The binder covers a patch of loops on the enamine/imine deaminase of Mycolicibacterium neoaurum, a surface that combines nonpolar side chains, acidic groups and exposed backbone. The binder is a nanobody (VHH), and residues are numbered sequentially along each chain, without an antibody scheme.

Target sequence: MTTVNPAAIAPPMGAFSHVAILPHTSTAAYISGQIGADVTGELVSENCYEQTLQAFANIEAIVSHLDVDPSAIVKLLTLVVGTDGFTEFARARDEVFRRWYPTGRYPAHSAATVSELAAPGLKVEIEAVVALPR

Starting nanobody: QVQLQESGGGLVQAGGSLRLSCAASGSIEDAKVVGWYRQAPGKQRELVAAILNDDRTLYANSVKGRFTISRDNAANTVYLQMNSLKPEDTAVYYCNVVRKRDGYRGDHYWGQGTQVTVSS

Backbone model:
Amino acid sequence: MTTVNPAAIAPPMGAFSHVAILPHTSTAAYISGQIGADVTGELVSENCYEQTLQAFANIEAIVSHLDVDPSAIVKLLTLVVGTDGFTEFARARDEVFRRWYPTGRYPAHSAATVSELAAPGLKVEIEAVVALPR
Amino acid sequence: QVQLQESGGGLVQAGGSLRLSCAASGSIEDAKVVGWYRQAPGKQRELVAAILNDDRTLYANSVKGRFTISRDNAANTVYLQMNSLKPEDTAVYYCNVVRKRDGYRGDHYWGQGTQVTVSS
Repeated sequence: MTTVNPAAIAPPMGAFSHVAILPHTSTAAYISGQIGADVTGELVSENCYEQTLQAFANIEAIVSHLDVDPSAIVKLLTLVVGTDGFTEFARARDEVFRRWYPTGRYPAHSAATVSELAAPGLKVEIEAVVALPR
Repeated sequence: QVQLQESGGGLVQAGGSLRLSCAASGSIEDAKVVGWYRQAPGKQRELVAAILNDDRTLYANSVKGRFTISRDNAANTVYLQMNSLKPEDTAVYYCNVVRKRDGYRGDHYWGQGTQVTVSS
């Protein structure tokens, strides 16, 4: 993917790029929001930090199944529950992104806090858009 | 509340086989997950094999092709057939049943464990 941070706006204040461009010859794949549940469908923790690590692991497994790696992710959207949830999300994200994006070329990313997610105990949900080569 | 009792562990030489059984005191038909975990000394408990509520089976990579999980709902029993055993399979094996509580959360029931020791 190609990332762009236009000089006409403030530089990114976090682990994201302002723009991520899908390669001309790519197909976009849309990954449904991933939560902190493992392969057995069990929520791994009540803790947002651990749920975030699992949600990203699920995304990594999905992109691997599609024969690409996390560098093919062009967009993320993250929803986090609770007053302190974003801090725990950010800590887990930074751990994962040190491995996924060692050069600091990040996908586009929107993140927000919400009152609740679709089922009891969910603390984070992360959806992704992925570029698949033709 | 479900009580679980494992049996079938023991000492076996490398390359041998064992079959573990887990008898449940109540129905396991509606369980969210039934499975086997193991714990070697100084290690964390790890998933070995599971049957999900849609009958898919999961196996740890280290046991794929050697172990087979099955269940008999009429007998409320879960089985683990362990073939081609290796010294690295030495551990206490625990039966696990998960009943759905709400959403993605479950109530976990564990057996007391059965020792499997694989000698060189």

The patch comprises one target stretch from I35 to E46 and another from A119 to L122. The nanobody's CDR1 and CDR2 loops meet the first, while CDR3 spans both. All structures and changes in binding described here are computed predictions, not measurements. Each mutant carries substitutions in the nanobody and is built from, and compared with, the best design so far.

The first mutant is G106P, at a CDR3 glycine whose backbone hydrogen-bonds to target E42. Predicted affinity falls, and the nanobody can no longer be placed with confidence. Proline lacks an amide hydrogen and restricts the backbone, either of which could disrupt that bond.

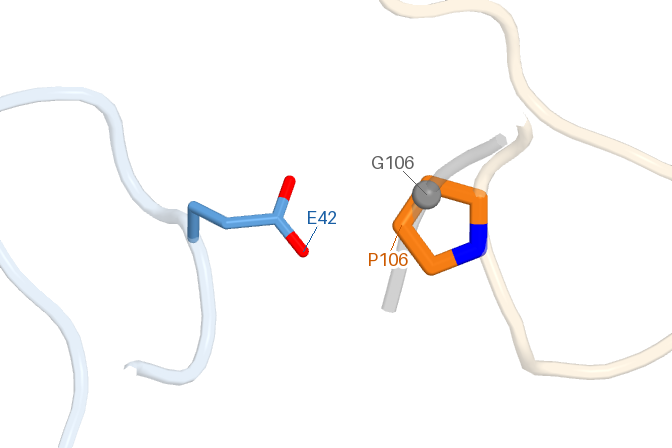
G106P overlaid on the earlier pose near target E42, with the old side chain gray, the new one orange and target residues blue. Only one of the repeated predictions is pictured each time, with dashes for its possible hydrogen bonds; the text counts only contacts that most of the models share.

K32Y+G106N changes the same glycine together with a CDR1 lysine, which lies against target G41, hydrogen-bonds to its backbone and forms a salt bridge with E42. The mutant ranks worse and has no reliable pose. Loss of the lysine's charge is a plausible cause, although either substitution could be responsible.

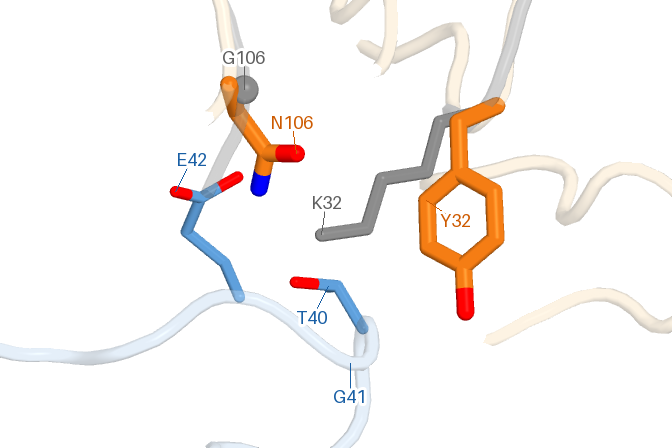
K32Y+G106N on the earlier pose, with target T40, G41 and E42.

In K32Y+L52I, the lysine is replaced along with a CDR2 leucine that rests on target T40. This pair is also inferior by the score, so the starting design stands. Its placement is uncertain, but tyrosine again cannot supply the salt bridge.

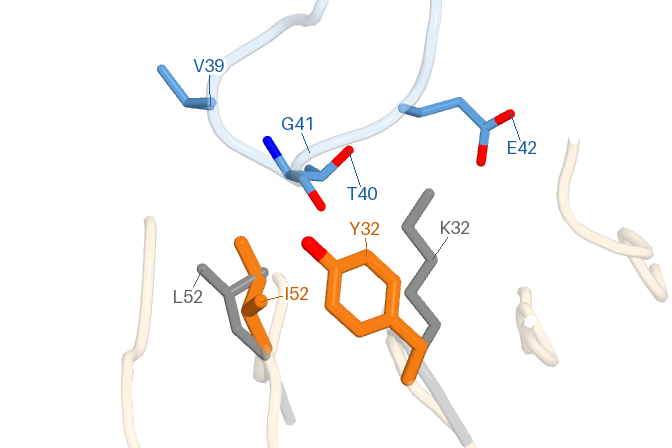
K32Y+L52I on the earlier pose, beside target V39 through E42.

V98I+G103P alters CDR3, where V98 only grazes target E42 and G103 only grazes A119 and P120. Predicted affinity rises, and both substitutions are carried forward. I98 now packs against target E42 and P103 against A119. Nearby, binder Y104 gains packing with target L43, while binder R105 loses its salt bridge to E46. Fuller packing and a stiffer loop may outweigh that loss, though neither substitution can be credited alone.

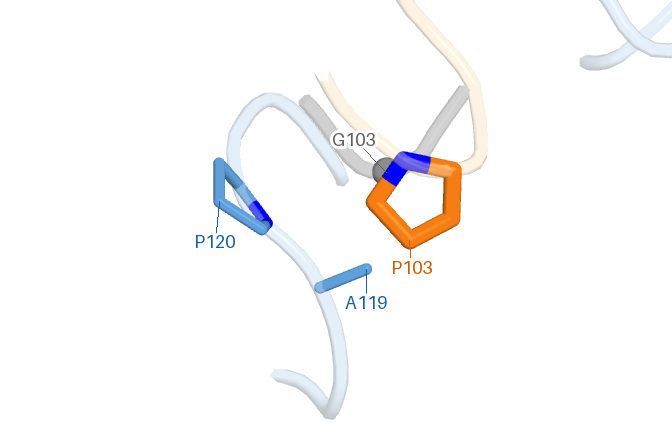
G103P with target A119 and P120.

L52F+R105Q replaces the leucine on target T40 and the CDR3 arginine, which now lies along target L43, P120 and G121. The mutant is expected to be a much weaker binder, and no dependable complex emerges. Phenylalanine may be too bulky, or glutamine too short to cover the surface that arginine does.

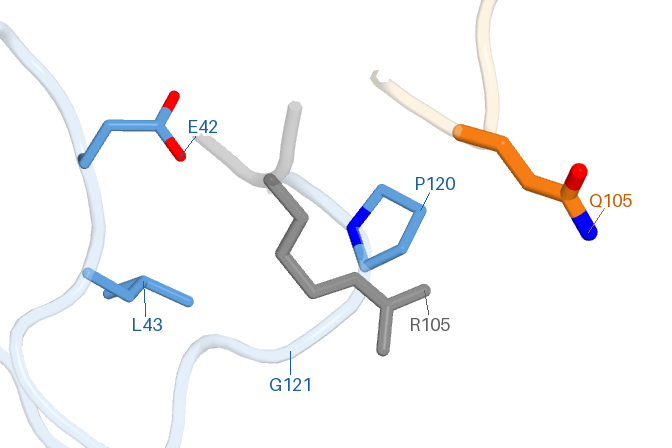
R105Q on the earlier pose, with target E42, L43, P120 and G121.

K32Y+L58V exchanges the lysine that engages target G41 and E42 and shortens a CDR2 leucine touching V39. It ranks far worse. With the binding geometry unresolved, the effect of valine is unknown, but the missing lysine is once more a reasonable suspect.

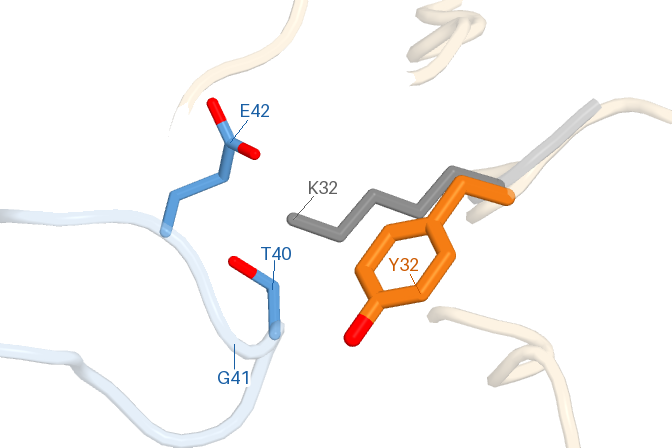
K32Y with target T40, G41 and E42.

R105K+H108L substitutes the arginine on target L43, P120 and G121, and a CDR3 histidine that hydrogen-bonds to E42. The combination is predicted to be very harmful and yields no trustworthy pose. Keeping a positive charge at 105 is not enough in this pairing, perhaps because arginine's shape matters or because leucine cannot make the histidine's hydrogen bond.

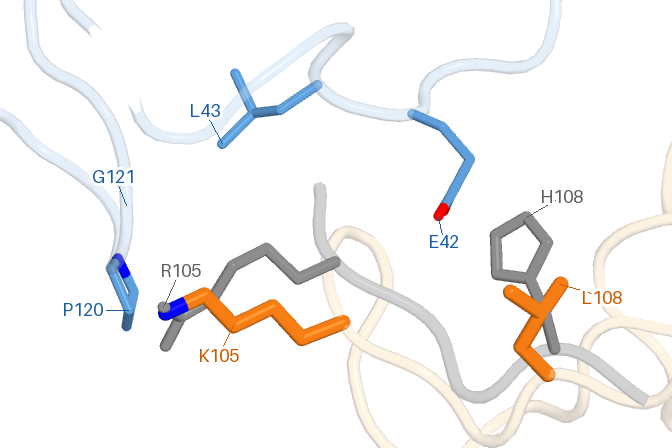
R105K+H108L on the earlier pose, with target E42, L43, P120 and G121.

P103F+R105Y puts aromatic rings in place of the proline on target A119 and the arginine on L43, P120 and G121. Predicted affinity falls sharply, and new contacts cannot be assigned. The rings may fit poorly against this target loop, and removing proline may also loosen CDR3.

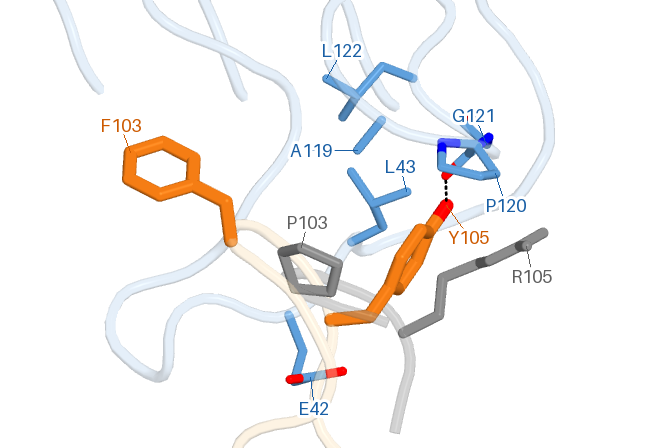
P103F+R105Y with target E42, L43 and A119 through L122.

L52N, made alone, turns the leucine against target T40 into a polar residue of similar size. The mutant is far inferior by the score and lacks a settled pose. In these surroundings, with binder V33 and L58 present, asparagine apparently fails to compensate for the leucine's nonpolar contact.

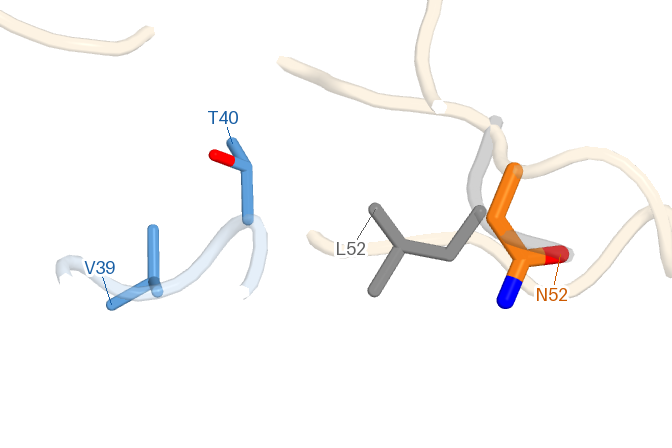
L52N with target V39 and T40.

L52I+G106Y changes the branching of that leucine on T40 and adds a large ring to the glycine bonded to target E42. It ranks much worse, with no credible placement. Both positions have figured in earlier losses; one reading is that the backbone at 106 approaches E42 too closely to leave room for a side chain.

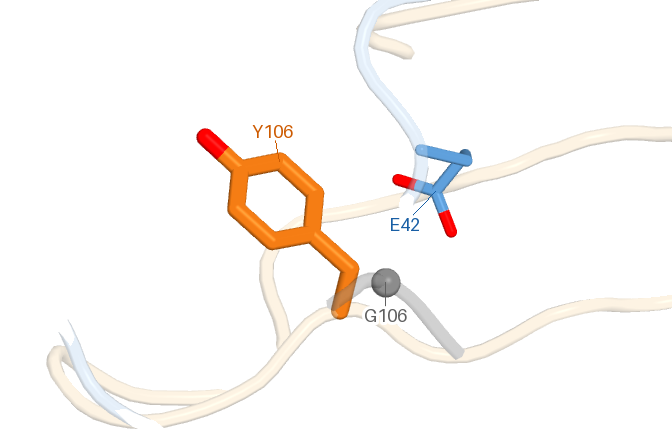
G106Y on the earlier pose, beside target E42.

R105Q+G106L alters adjacent CDR3 residues, the arginine covering target L43, P120 and G121 and the glycine at E42. A far weaker binder is expected. The complex is too uncertain to interpret, although lost arginine packing and crowding at 106 would each agree with the preceding mutants.

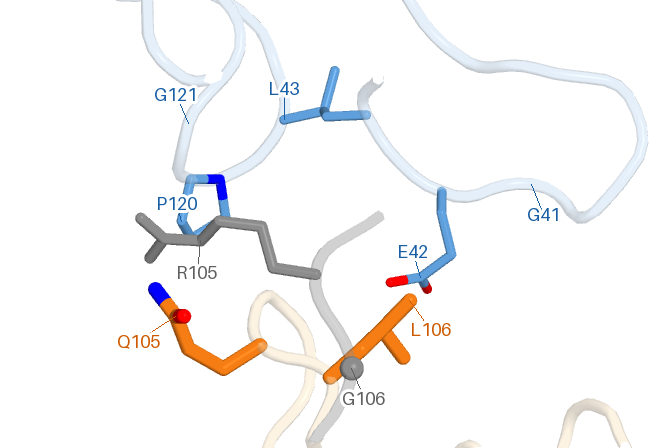
R105Q+G106L on the earlier pose, with target G41, E42, L43, P120 and G121.

L58P replaces the CDR2 leucine that touches target V39. The substitution is predicted to be helpful and joins the best design so far. P58 touches the same valine, so the contacts do not explain the gain. Proline may steady the local backbone while preserving a nonpolar surface, something the valine tried earlier with K32Y would do less well.

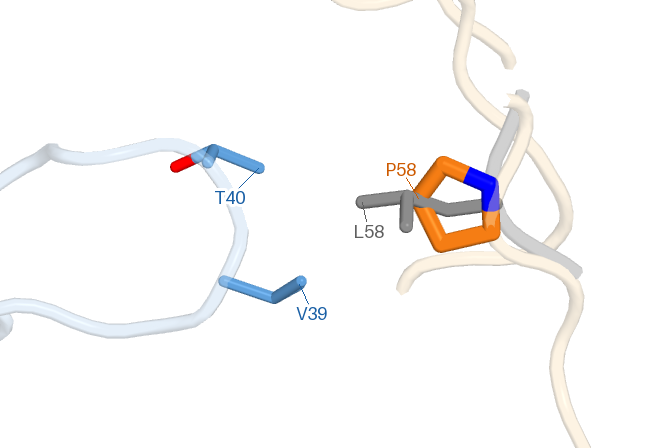
L58P with target V39 and T40.

V33A+L52N trims a CDR1 valine that packs against target T40 and replaces L52, which by now only brushes V39 and T40. The mutant ranks better, and both substitutions are kept. A33 maintains the contact with T40, and N52 hydrogen-bonds to the backbone of target V39. Because L52N alone is predicted to be very harmful in the earlier design, its effect evidently depends on context. The smaller A33, the inherited P58 or both may let the amide reach the target backbone.

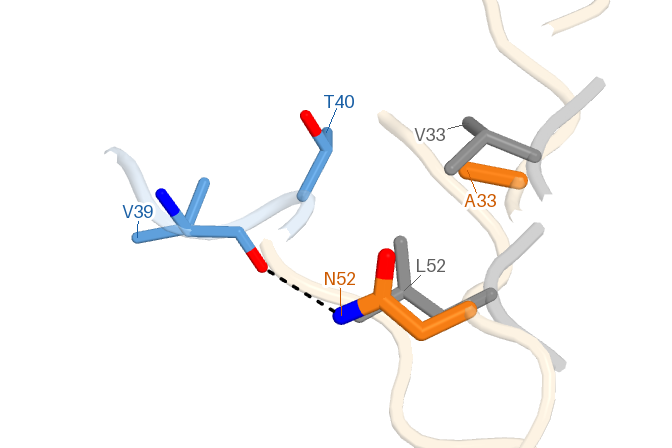
V33A+L52N with target V39 and T40.

K100P+D102E changes a CDR3 lysine with no persistent target contact and an aspartate that rests on target P120. Predicted affinity rises, making this the best design so far. P100 likewise makes no steady contact and E102 still rests on P120, so the contacts offer no explanation. Proline may favor the bound shape of the loop, or the longer glutamate may sit more comfortably.

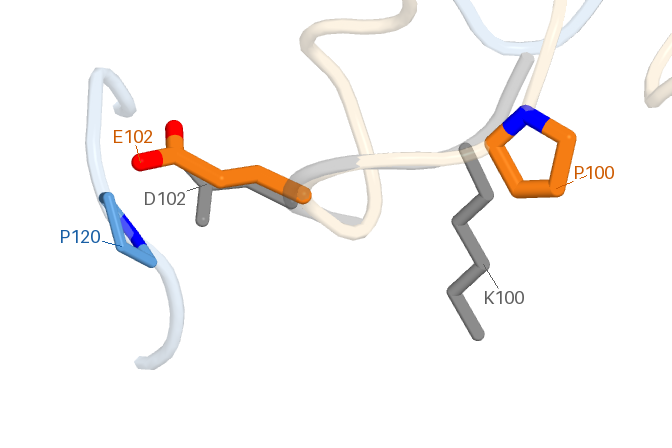
K100P+D102E with target P120.

I98W+Y104R enlarges the isoleucine on target E42 and replaces a CDR3 tyrosine that nestles among target I35, L43, A119 and L122, its backbone hydrogen-bonded to that of L43. The pair is greatly inferior by the score and cannot be positioned reliably. A charged arginine probably suits this nonpolar cluster poorly, and tryptophan may crowd E42.

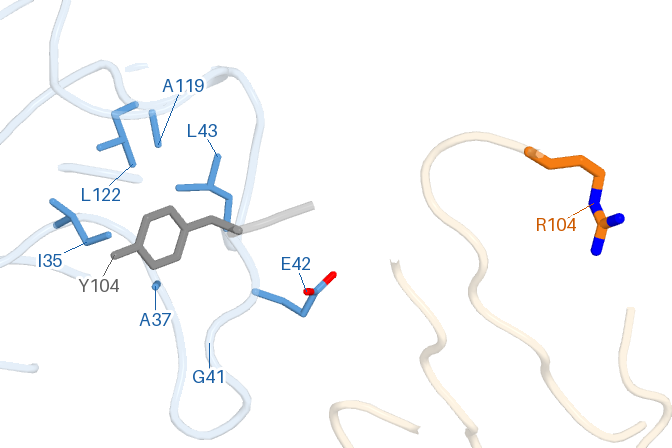
Y104R on the earlier pose, with target residues including I35, L43, A119 and L122.

K32S shortens the lysine that hydrogen-bonds to target G41 and pairs with E42. Predicted affinity drops steeply, leaving no well-defined complex. Here the lysine is changed alone, which supports the earlier suspicion about K32Y. Its charge and flexible reach probably both matter, since neither serine nor tyrosine offers that combination.

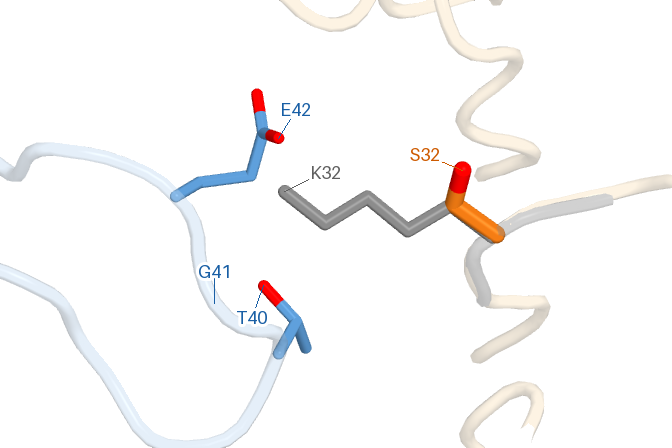
K32S on the earlier pose, with target T40, G41 and E42.

A50S+Y104N adds a hydroxyl to a CDR2 alanine in marginal contact with target T40 and replaces the tyrosine among I35, L43, A119 and L122. The mutant ranks far worse, and its pose is indeterminate. A50S may contribute, but the simpler inference is that asparagine, like arginine, cannot stand in for an aromatic ring against these nonpolar residues.

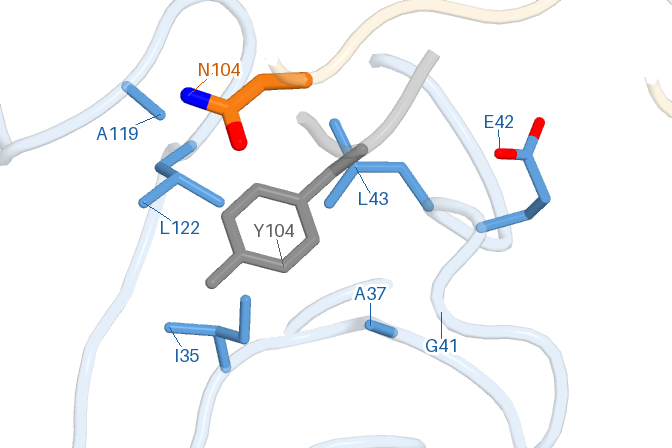
Y104N on the earlier pose, with target residues including I35, L43, A119 and L122.

The best design overall is V33A+L52N+L58P+V98I+K100P+D102E+G103P. It ranks far better than the starting nanobody, although its interface is predicted with only moderate confidence. In this complex, binder R105 again forms a salt bridge with target E46.

Final nanobody: QVQLQESGGGLVQAGGSLRLSCAASGSIEDAKAVGWYRQAPGKQRELVAAINNDDRTPYANSVKGRFTISRDNAANTVYLQMNSLKPEDTAVYYCNVIRPREPYRGDHYWGQGTQVTVSS

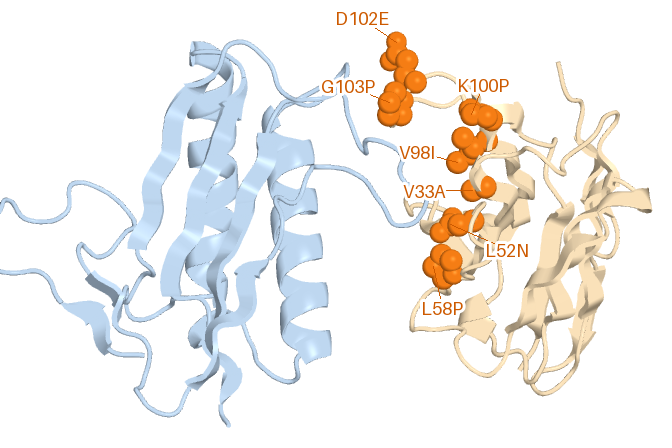
The whole final complex, with the target pale blue, the binder pale orange and side chains that differ from the start as orange spheres.

Against this target, the predictions favor a binder that surrounds E42 and covers the adjacent nonpolar cluster. Target E42 receives a salt bridge from binder K32, hydrogen bonds from H108 and the G106 backbone, and packing from I98. The case for a long, positive side chain at 32 is the clearest, followed by glycine at 106. An aromatic residue at binder position 104 appears suited to target I35, L43, A119 and L122, and arginine at 105 can either pair with E46 or lie along P120, though both positions are varied only alongside others.

Around this core, the predictions favor compact side chains facing target V39 and T40: proline at binder position 58, with alanine at 33 and a hydrogen-bonding asparagine at 52 taken together. They also favor CDR3 prolines at 100 and 103, in the company of E102 and I98. They argue against removing the charge at 32, putting proline or any other tested side chain at 106, trading Y104 for a charged or small polar residue, replacing R105, and introducing asparagine at 52 without the neighboring changes.